Side-chain replacements in an antibody Fv modelled against a bacterial thioredoxin

The target was a thioredoxin from an Armatimonadota bacterium, a member of a family of small proteins that catalyse thiol–disulfide exchange. Its site comprised a methionine-rich helical patch, a neighbouring loop and the acidic start of another helix. All structures and outcomes were computed, not measured in an assay.

Target sequence: MAVPKNPQSRVTAVKNISSSAKSVKKTKPAAQAKLPKLVDLGAEKCMPCKMMVPVLEELRKEYKGKLEVVFIDVWKDRDAGEKYKIRAIPTQIFYDKNGKELARHEGYIPKEDIIKIFKEKGVEL

Starting Fv: VH: QVQLVESGAEVKKPGSSVKVSCKASGGSFSSYLFSWVRQAPGQGPEWMGGIYPKSGTAKYAPKFQGRVTITADDFAGTVYMELSSLRSEDTAMYYCAKADLGLTHLYIDVWGKGTTVTVSS VL: QSVLTQPPSVSAAPGQKVTISCSGSSSNIDYFGASWYQQLPGTAPKLLIYDDNKRPSGIPDRFSGSKSGTSATLGITGLQTGDEADYYCGTFDTSPGSQWVFGGGTKLTVL

Structure prediction before any mutation:
Amino acid sequence: MAVPKNPQSRVTAVKNISSSAKSVKKTKPAAQAKLPKLVDLGAEKCMPCKMMVPVLEELRKEYKGKLEVVFIDVWKDRDAGEKYKIRAIPTQIFYDKNGKELARHEGYIPKEDIIKIFKEKGVEL
Amino acid sequence: QVQLVESGAEVKKPGSSVKVSCKASGGSFSSYLFSWVRQAPGQGPEWMGGIYPKSGTAKYAPKFQGRVTITADDFAGTVYMELSSLRSEDTAMYYCAKADLGLTHLYIDVWGKGTTVTVSS
Amino acid sequence: QSVLTQPPSVSAAPGQKVTISCSGSSSNIDYFGASWYQQLPGTAPKLLIYDDNKRPSGIPDRFSGSKSGTSATLGITGLQTGDEADYYCGTFDTSPGSQWVFGGGTKLTVL
Repeated sequence: MAVPKNPQSRVTAVKNISSSAKSVKKTKPAAQAKLPKLVDLGAEKCMPCKMMVPVLEELRKEYKGKLEVVFIDVWKDRDAGEKYKIRAIPTQIFYDKNGKELARHEGYIPKEDIIKIFKEKGVEL
Repeated sequence: QVQLVESGAEVKKPGSSVKVSCKASGGSFSSYLFSWVRQAPGQGPEWMGGIYPKSGTAKYAPKFQGRVTITADDFAGTVYMELSSLRSEDTAMYYCAKADLGLTHLYIDVWGKGTTVTVSS
Repeated sequence: QSVLTQPPSVSAAPGQKVTISCSGSSSNIDYFGASWYQQLPGTAPKLLIYDDNKRPSGIPDRFSGSKSGTSATLGITGLQTGDEADYYCGTFDTSPGSQWVFGGGTKLTVL
């Protein structure tokens, strides 16, 4: 039997924006516990990015409810490279629960090293 | 041009351990993905595990988990594989290999010449 | 049992053609592509084809490769007695975890 999806945060429709407000997703989990976050910026055909896929899947499974894991395809989200100021793919950006950038890594990185970086930066997972 | 040279052949008794070294030369050691691959007589290659020397993190095939240890010495440019609790079916040729990982490719580009480990009483 | 499936042997006369198949899955060949390795008798494996269909320097163009979905194929034309060897396909695999996988090998006999 299929397992129901768990939403990452509780969405409350408390804010409207401009004339396109009904289609805009601008949710902030301000009233709920925030999580540290890993953002992996890559591409579908990038070979080291492909090697990251099982790493991200293992992190999502092992640290469910403890770590937010985000993948951004920079070929599909053309502004992401500039927004995050990356110079190479894959790039991993490490954030604490308050959204403060803790570290960056370029290239393939195994799961155990990701956990180590969070620990070195004072984030217990 | 990267070259990989394994240590010399070994004859071991069942229950003992063997440690094989692989000296890498002619390249950027810490950036390579190294693997240990064995090949029993008449069989295909079997991946045992690998290491990324830049991080020092090793991974192992489930079959060898608990019996194999892979380490790297960046200063010496050398990768090691230690296999414990040897049994006759561990008799094989053991290869050190490195992968070439680029933006659009991943393949093993260099194999060592291999070293024989024979396990007999 | 090998993760990648190859025929155990093929044979043909000098000057003829052969193909060697390699069957994998969506987690390996389809996702990462394939490479081929030649192992001459008494020697280590040597890279023959990478990135599905590319030849390293020094490999003659009578060796070719292709990939379709989860399968890869090595082609050898103009067979020579010196081509008598074992041939292995290899790739990376995401399942379970991250690892290299190889075929069990195909022995080519040139008659």

Binder residues are marked HC (heavy chain) or LC (light chain) and numbered sequentially along each chain; unmarked residues belong to the target. In the starting design, the first to serve as the current lead, HC CDR3 lay over Cys46, Met47, Pro48 and Met51. HC CDR2 reached Pro110, Glu112 and Asp113, while the LC loops met Met47, Lys50, Met51 and Pro54.

With HC Thr57→Arg/HC Leu101→Thr/LC Gly97→Val, the current lead was predicted to remain by far the better binder. HC Thr57 had packed against Pro110 and Glu112 and hydrogen-bonded to Asp113, HC Leu101 had covered Met47, Pro48 and Met51, and LC Gly97 had grazed Glu58. The mutant could not be placed reliably, perhaps because arginine fitted poorly or threonine covered less nonpolar surface.

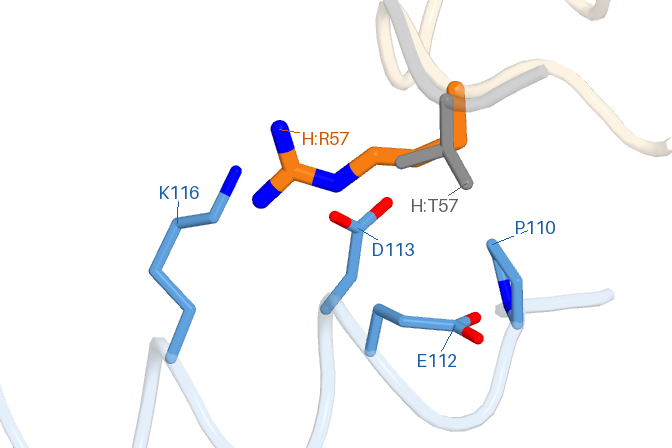
HC Thr57→Arg overlaid on the earlier pose near Pro110, Glu112, Asp113 and Lys116, with the old side chain gray, the new orange and the target blue. Only one of the repeated predictions is pictured each time, with dashes for its possible hydrogen bonds; the text goes by what most predictions agree on, which may be fewer bonds.

The mutant HC Gly102→Arg/HC Leu106→Phe/LC Ser98→Gly was a large predicted regression. HC Leu106 had rested on Met47 and Met51, while HC Gly102 had brushed Met47 and Pro48, and LC Ser98 had brushed Pro54. No dependable pose emerged; two bulkier side chains may have crowded the methionine patch.

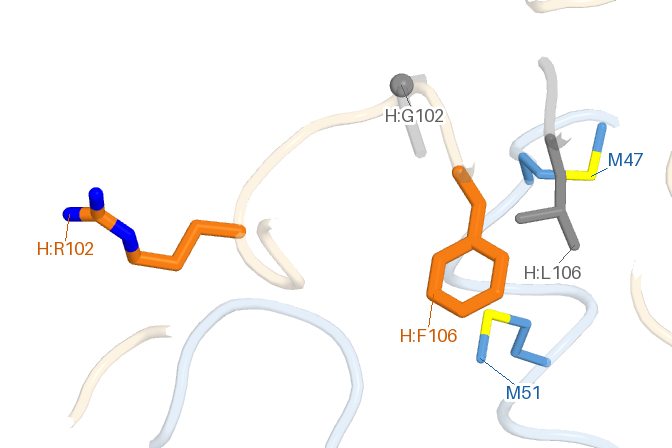
HC Leu106→Phe and HC Gly102→Arg with Met47 and Met51.

The predicted affinity conferred by HC Tyr52→Phe/HC Leu103→Phe/LC Gly97→Val exceeded that of the current lead. In a shifted pose, HC Phe52 packed against Tyr108, which the tyrosine had only skimmed. HC Phe103 kept the Cys46 contact and the main-chain hydrogen bond to Met47, and also reached Ile89. LC Val97 made no lasting contact. Added hydrophobic packing plausibly explained the gain, and all three replacements were carried forward.

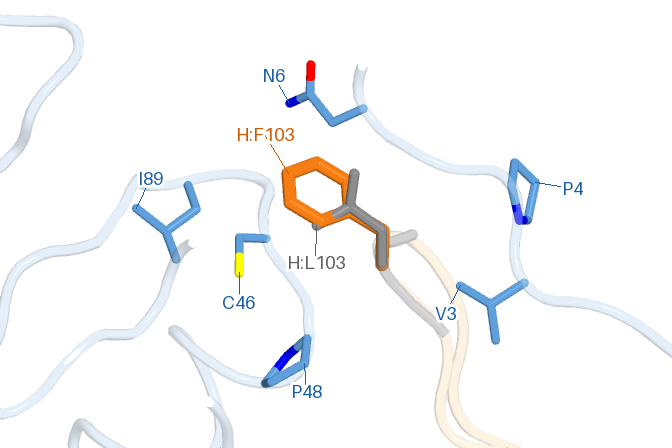
HC Leu103→Phe, with the old binder overlaid on the new pose, near Cys46, Pro48 and Ile89.

According to the prediction, HC Ala99→Thr/HC His105→Tyr/LC Phe92→Tyr made the binder much worse at holding the target. Locally little changed: HC position 99 stayed off the target, HC position 105 still grazed Met47, and LC position 92 still met Met51. However, the pose moved, separating HC Leu101 from Met47 and Pro48, and HC Phe103 from Cys46. The larger HC residues may have disturbed the loop indirectly.

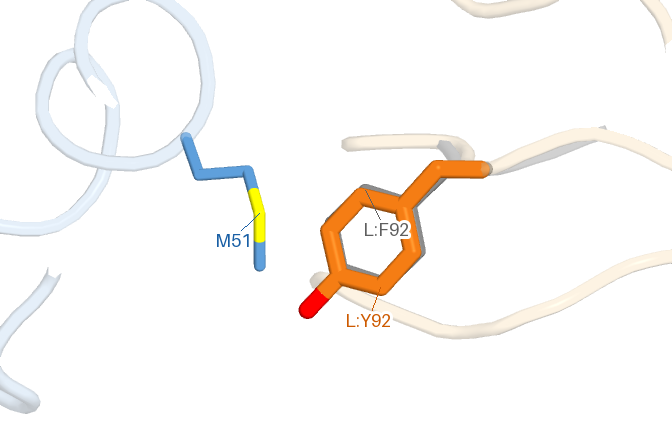
LC Phe92→Tyr beside Met51.

The modelled interface of HC Asp100→Asn/HC Leu101→Met/LC Phe92→Ile was far poorer than that of the current lead, and its arrangement was uncertain. HC Asp100 had made no stable contact, but HC Leu101 and LC Phe92 had both packed against Met51. Their replacements were also hydrophobic, suggesting that shape mattered, or that the aspartate supported the loop.

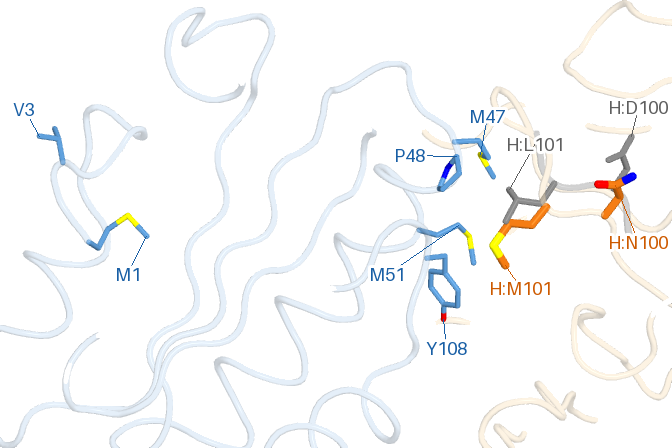
HC Leu101→Met and HC Asp100→Asn with Met47, Pro48, Met51 and Tyr108.

Given HC Phe52→Leu/HC His105→Trp/LC Phe32→Tyr, the current lead was expected to stay much the stronger binder. No credible pose was found. The replacements removed the ring lying against Tyr108, enlarged a residue bordering Met47, and added a hydroxyl where LC Phe32 had met Met47 and Lys50. Any of these could have been responsible.

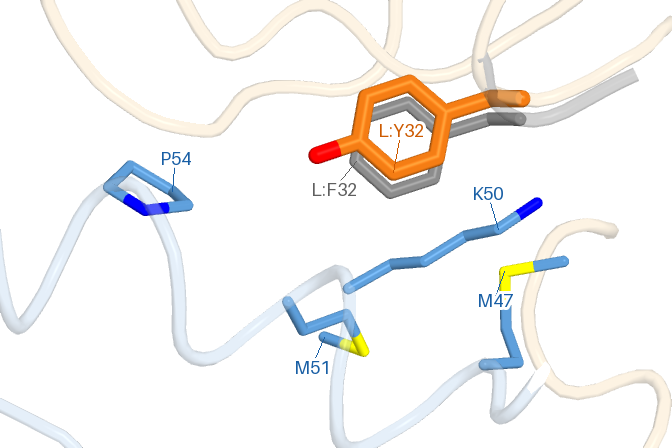
LC Phe32→Tyr overlaid on the earlier pose near Met47, Lys50, Met51 and Pro54.

The combination HC Leu106→Pro/LC Phe32→Tyr/LC Ser95→Tyr marked a steep predicted decline, with no settled placement. LC Ser95 had held no steady contact, whereas both other positions had covered Met47. Proline probably shortened the reach to the methionines and constrained the CDR3 backbone.

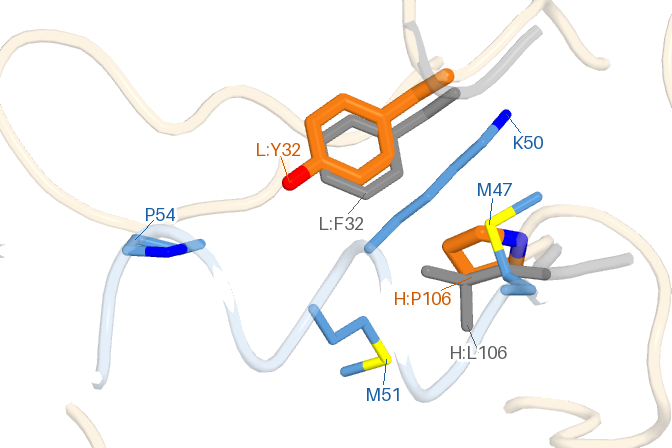
LC Phe32→Tyr and HC Leu106→Pro overlaid on the earlier pose near Met47, Lys50 and Met51.

The computed affinity of HC Ser55→Arg/HC Thr57→Ala/HC Phe103→Gly/HC Leu106→Glu trailed far behind that of the current lead. The mutant lacked both hydroxyl residues that had bonded to Asp113, lost the ring that had reached Cys46 and Ile89, and carried a charge where leucine had met the methionines. Its pose was unresolved, consistent with damage on both sides of the site.

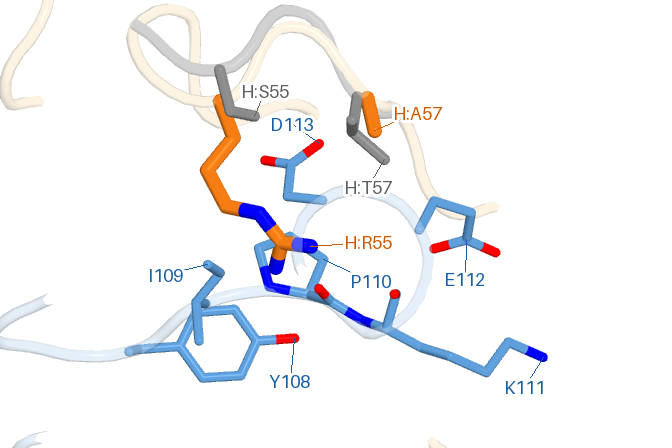
HC Ser55→Arg and HC Thr57→Ala overlaid on the earlier pose near Pro110, Glu112 and Asp113.

In the prediction, HC Thr104→Asp/LC Tyr31→Arg/LC Phe92→Tyr made the binder better at holding the target. HC Asp104 still skimmed Met47 but no longer Lys45. LC Arg31 retained the backbone hydrogen bond to Lys50 without the former packing, and LC Tyr92 stayed on Met51. These contacts did not explain the gain, although they showed that LC Tyr92, present in an earlier weaker mutant, could be accommodated. This mutant became the current lead.

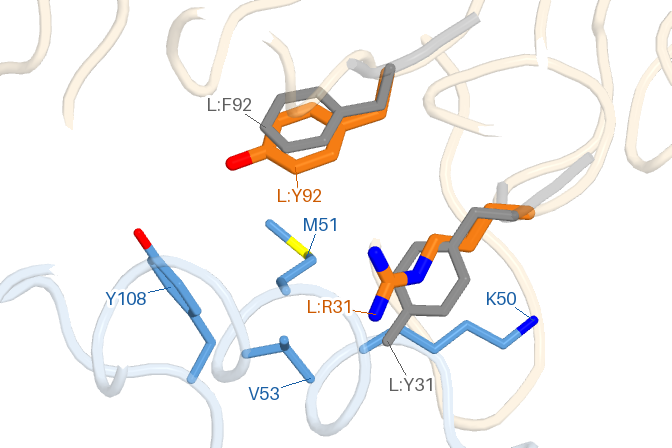
LC Tyr31→Arg and LC Phe92→Tyr with Lys50, Met51, Val53 and Tyr108.

For HC Thr57→Lys/HC Phe103→Tyr/HC Leu106→Tyr, the computed interface was much worse than that of the current lead, and no pose was trustworthy. Lysine displaced the threonine bonded to Asp113, while the tyrosines introduced hydroxyls at positions that had faced Cys46, Ile89 and the methionines. Burying polar groups there may have been costly.

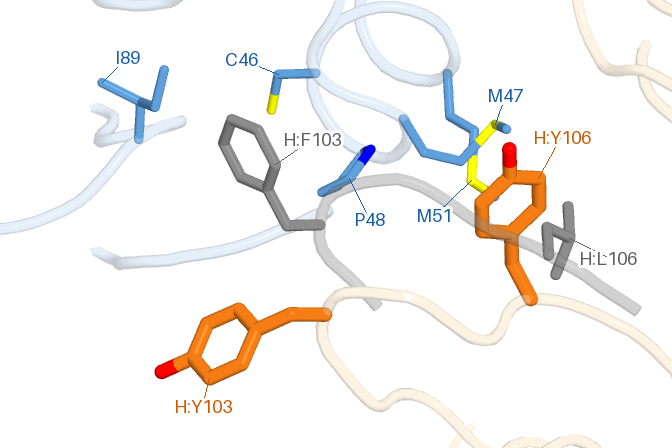
HC Phe103→Tyr and HC Leu106→Tyr overlaid on the earlier pose near Cys46, Met47, Met51 and Ile89.

With HC Thr57→Lys/HC Leu106→Ala/LC Arg31→Met, the current lead was predicted to be the better binder by a wide margin. HC Lys57 packed against Glu112 but lost Pro110 and the Asp113 hydrogen bond, so opposite charge apparently did not substitute for threonine's fit. HC Ala106 reached Met47 but not Met51, and HC Leu101 also left Met47. LC Met31 kept the backbone bond to Lys50 and gained Val53, seemingly too little to compensate.

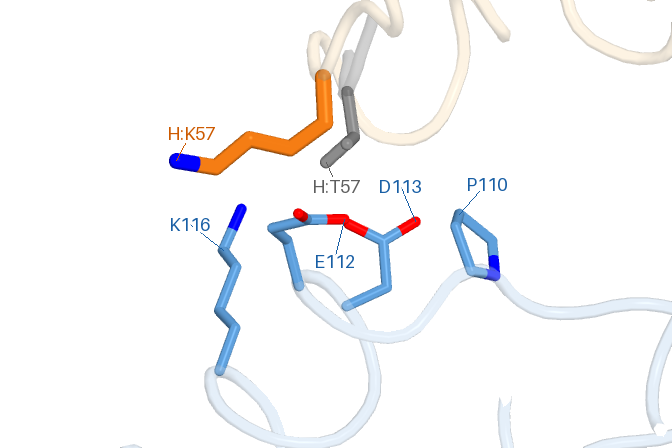
HC Thr57→Lys with Pro110, Glu112, Asp113 and Lys116.

The mutant HC Gly102→Gln/HC Phe103→Arg/LC Phe32→Ile/LC Ser98→Leu was a predicted improvement on the current lead. The pose shifted and the CDR3 tip largely withdrew: HC Gln102 had no consistent contact, HC Arg103 merely grazed Pro48, and HC Leu101 left both methionines. LC Ile32 kept Met47 but released Lys50. In exchange, LC Leu98 packed against Met51 and Tyr108, where serine had only brushed Pro54. HC Leu106 gained Pro48, HC Phe52 took over Pro110 from HC Thr57, and that threonine gained a hydrogen bond to Lys116. The redistributed packing probably outweighed the losses, and all four replacements were retained.

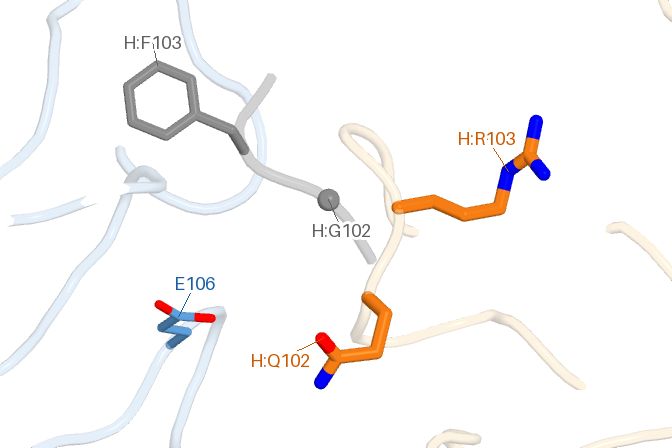
HC Phe103→Arg and HC Gly102→Gln, with the old binder overlaid on the new pose, near Glu106.

The expected affinity of HC Ser55→Lys/HC Leu101→Ile/HC Leu106→Phe fell far short of that of the current lead. HC Ser55 had bonded to Asp113 and, through a backbone interaction, to Lys116. HC Leu106 had sat among Pro48, Met51 and Tyr108, whereas HC Leu101 had only skirted Gly107 and Tyr108. The mutant had no reliable pose, possibly because lysine and phenylalanine were too large.

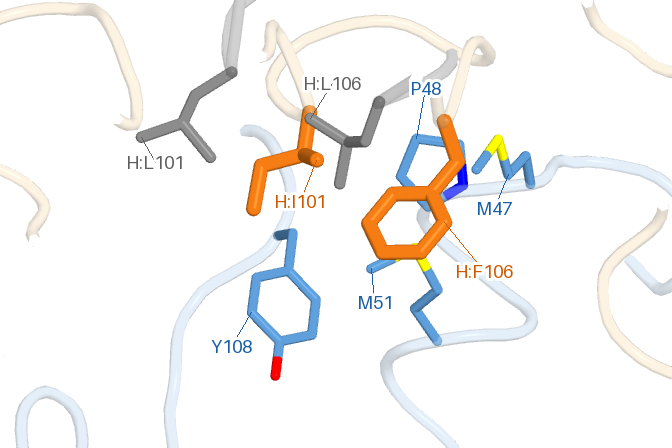
HC Leu106→Phe and HC Leu101→Ile overlaid on the earlier pose near Met47, Pro48, Met51 and Tyr108.

According to the model, HC Lys59→Ile/HC Leu101→Ile/LC Tyr92→Glu left the binder far less able to hold the target, and its position was indeterminate. Besides altering the peripheral HC Leu101, it removed the salt bridge from HC Lys59 to Glu112 and put a carboxylate where a ring had covered Met47 and Met51. Both changes were plausibly unfavourable.

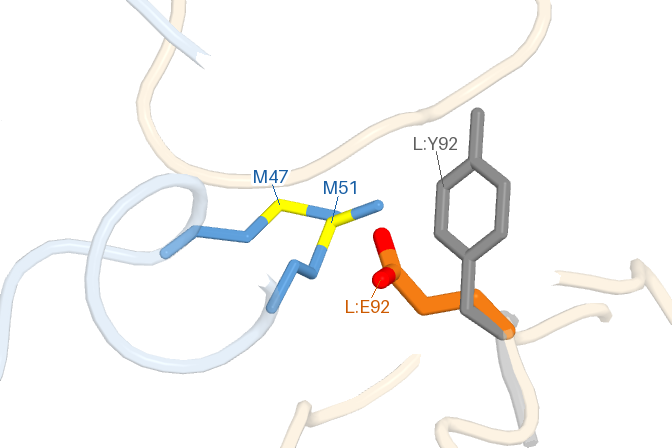
LC Tyr92→Glu overlaid on the earlier pose near Met47 and Met51.

The predicted interface of HC Ser55→Thr/HC Arg103→His/HC His105→Asn/LC Tyr92→Phe was far inferior to that of the current lead. Yet HC Thr55 kept both hydrogen bonds and added packing against Asp113, HC His103 still grazed Pro48, and LC Phe92 covered both methionines. HC Asn105 lost only a faint Pro48 contact. The contacts left this decline unexplained.

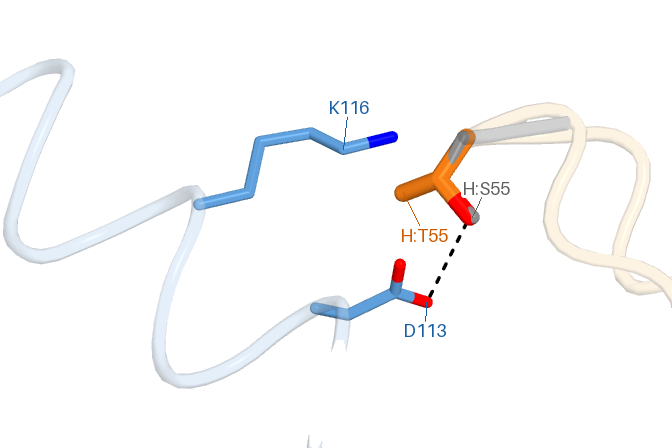
HC Ser55→Thr with Asp113 and Lys116.

The best design overall, predicted with a confident interface to bind far better than the start, carried HC Tyr52→Phe/HC Gly102→Gln/HC Leu103→Arg/HC Thr104→Asp and LC Tyr31→Arg/LC Phe32→Ile/LC Phe92→Tyr/LC Gly97→Val/LC Ser98→Leu.

Final Fv: VH: QVQLVESGAEVKKPGSSVKVSCKASGGSFSSYLFSWVRQAPGQGPEWMGGIFPKSGTAKYAPKFQGRVTITADDFAGTVYMELSSLRSEDTAMYYCAKADLQRDHLYIDVWGKGTTVTVSS VL: QSVLTQPPSVSAAPGQKVTISCSGSSSNIDRIGASWYQQLPGTAPKLLIYDDNKRPSGIPDRFSGSKSGTSATLGITGLQTGDEADYYCGTYDTSPVLQWVFGGGTKLTVL

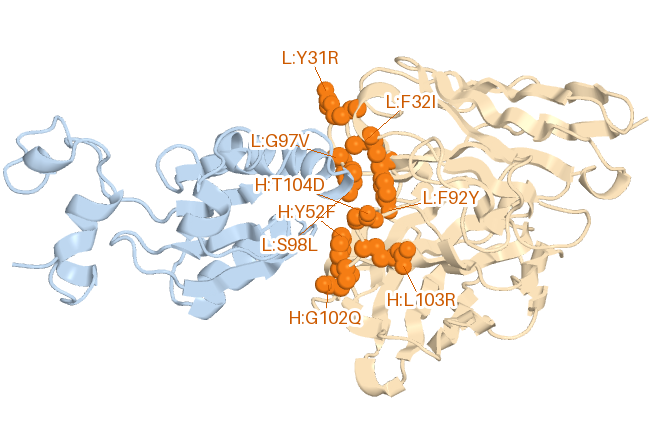
The final complex, with the target pale blue, the binder pale orange and side chains differing from the start as orange spheres.

Since no replacement was tested alone, the preferences of this target remained inferences. The predictions favoured hydrophobic cover of Met47, Pro48, Met51 and Tyr108, supplied by leucines at HC 106 and LC 98, isoleucine at LC 32, and aromatic rings at HC 52, HC 107 and LC 92, with LC Thr94 against Pro54. At the polar edge, they favoured the small hydroxyl residues HC Ser55 and HC Thr57 against Asp113 and Lys116, and HC Lys59 paired with Glu112. They argued against long basic residues at HC 55 or 57, acidic residues on the methionine patch, and tyrosine at LC 32. Every mutant altering HC Leu101, HC His105 or HC Leu106 was also predicted to be far weaker, so the results favoured leaving these three in place.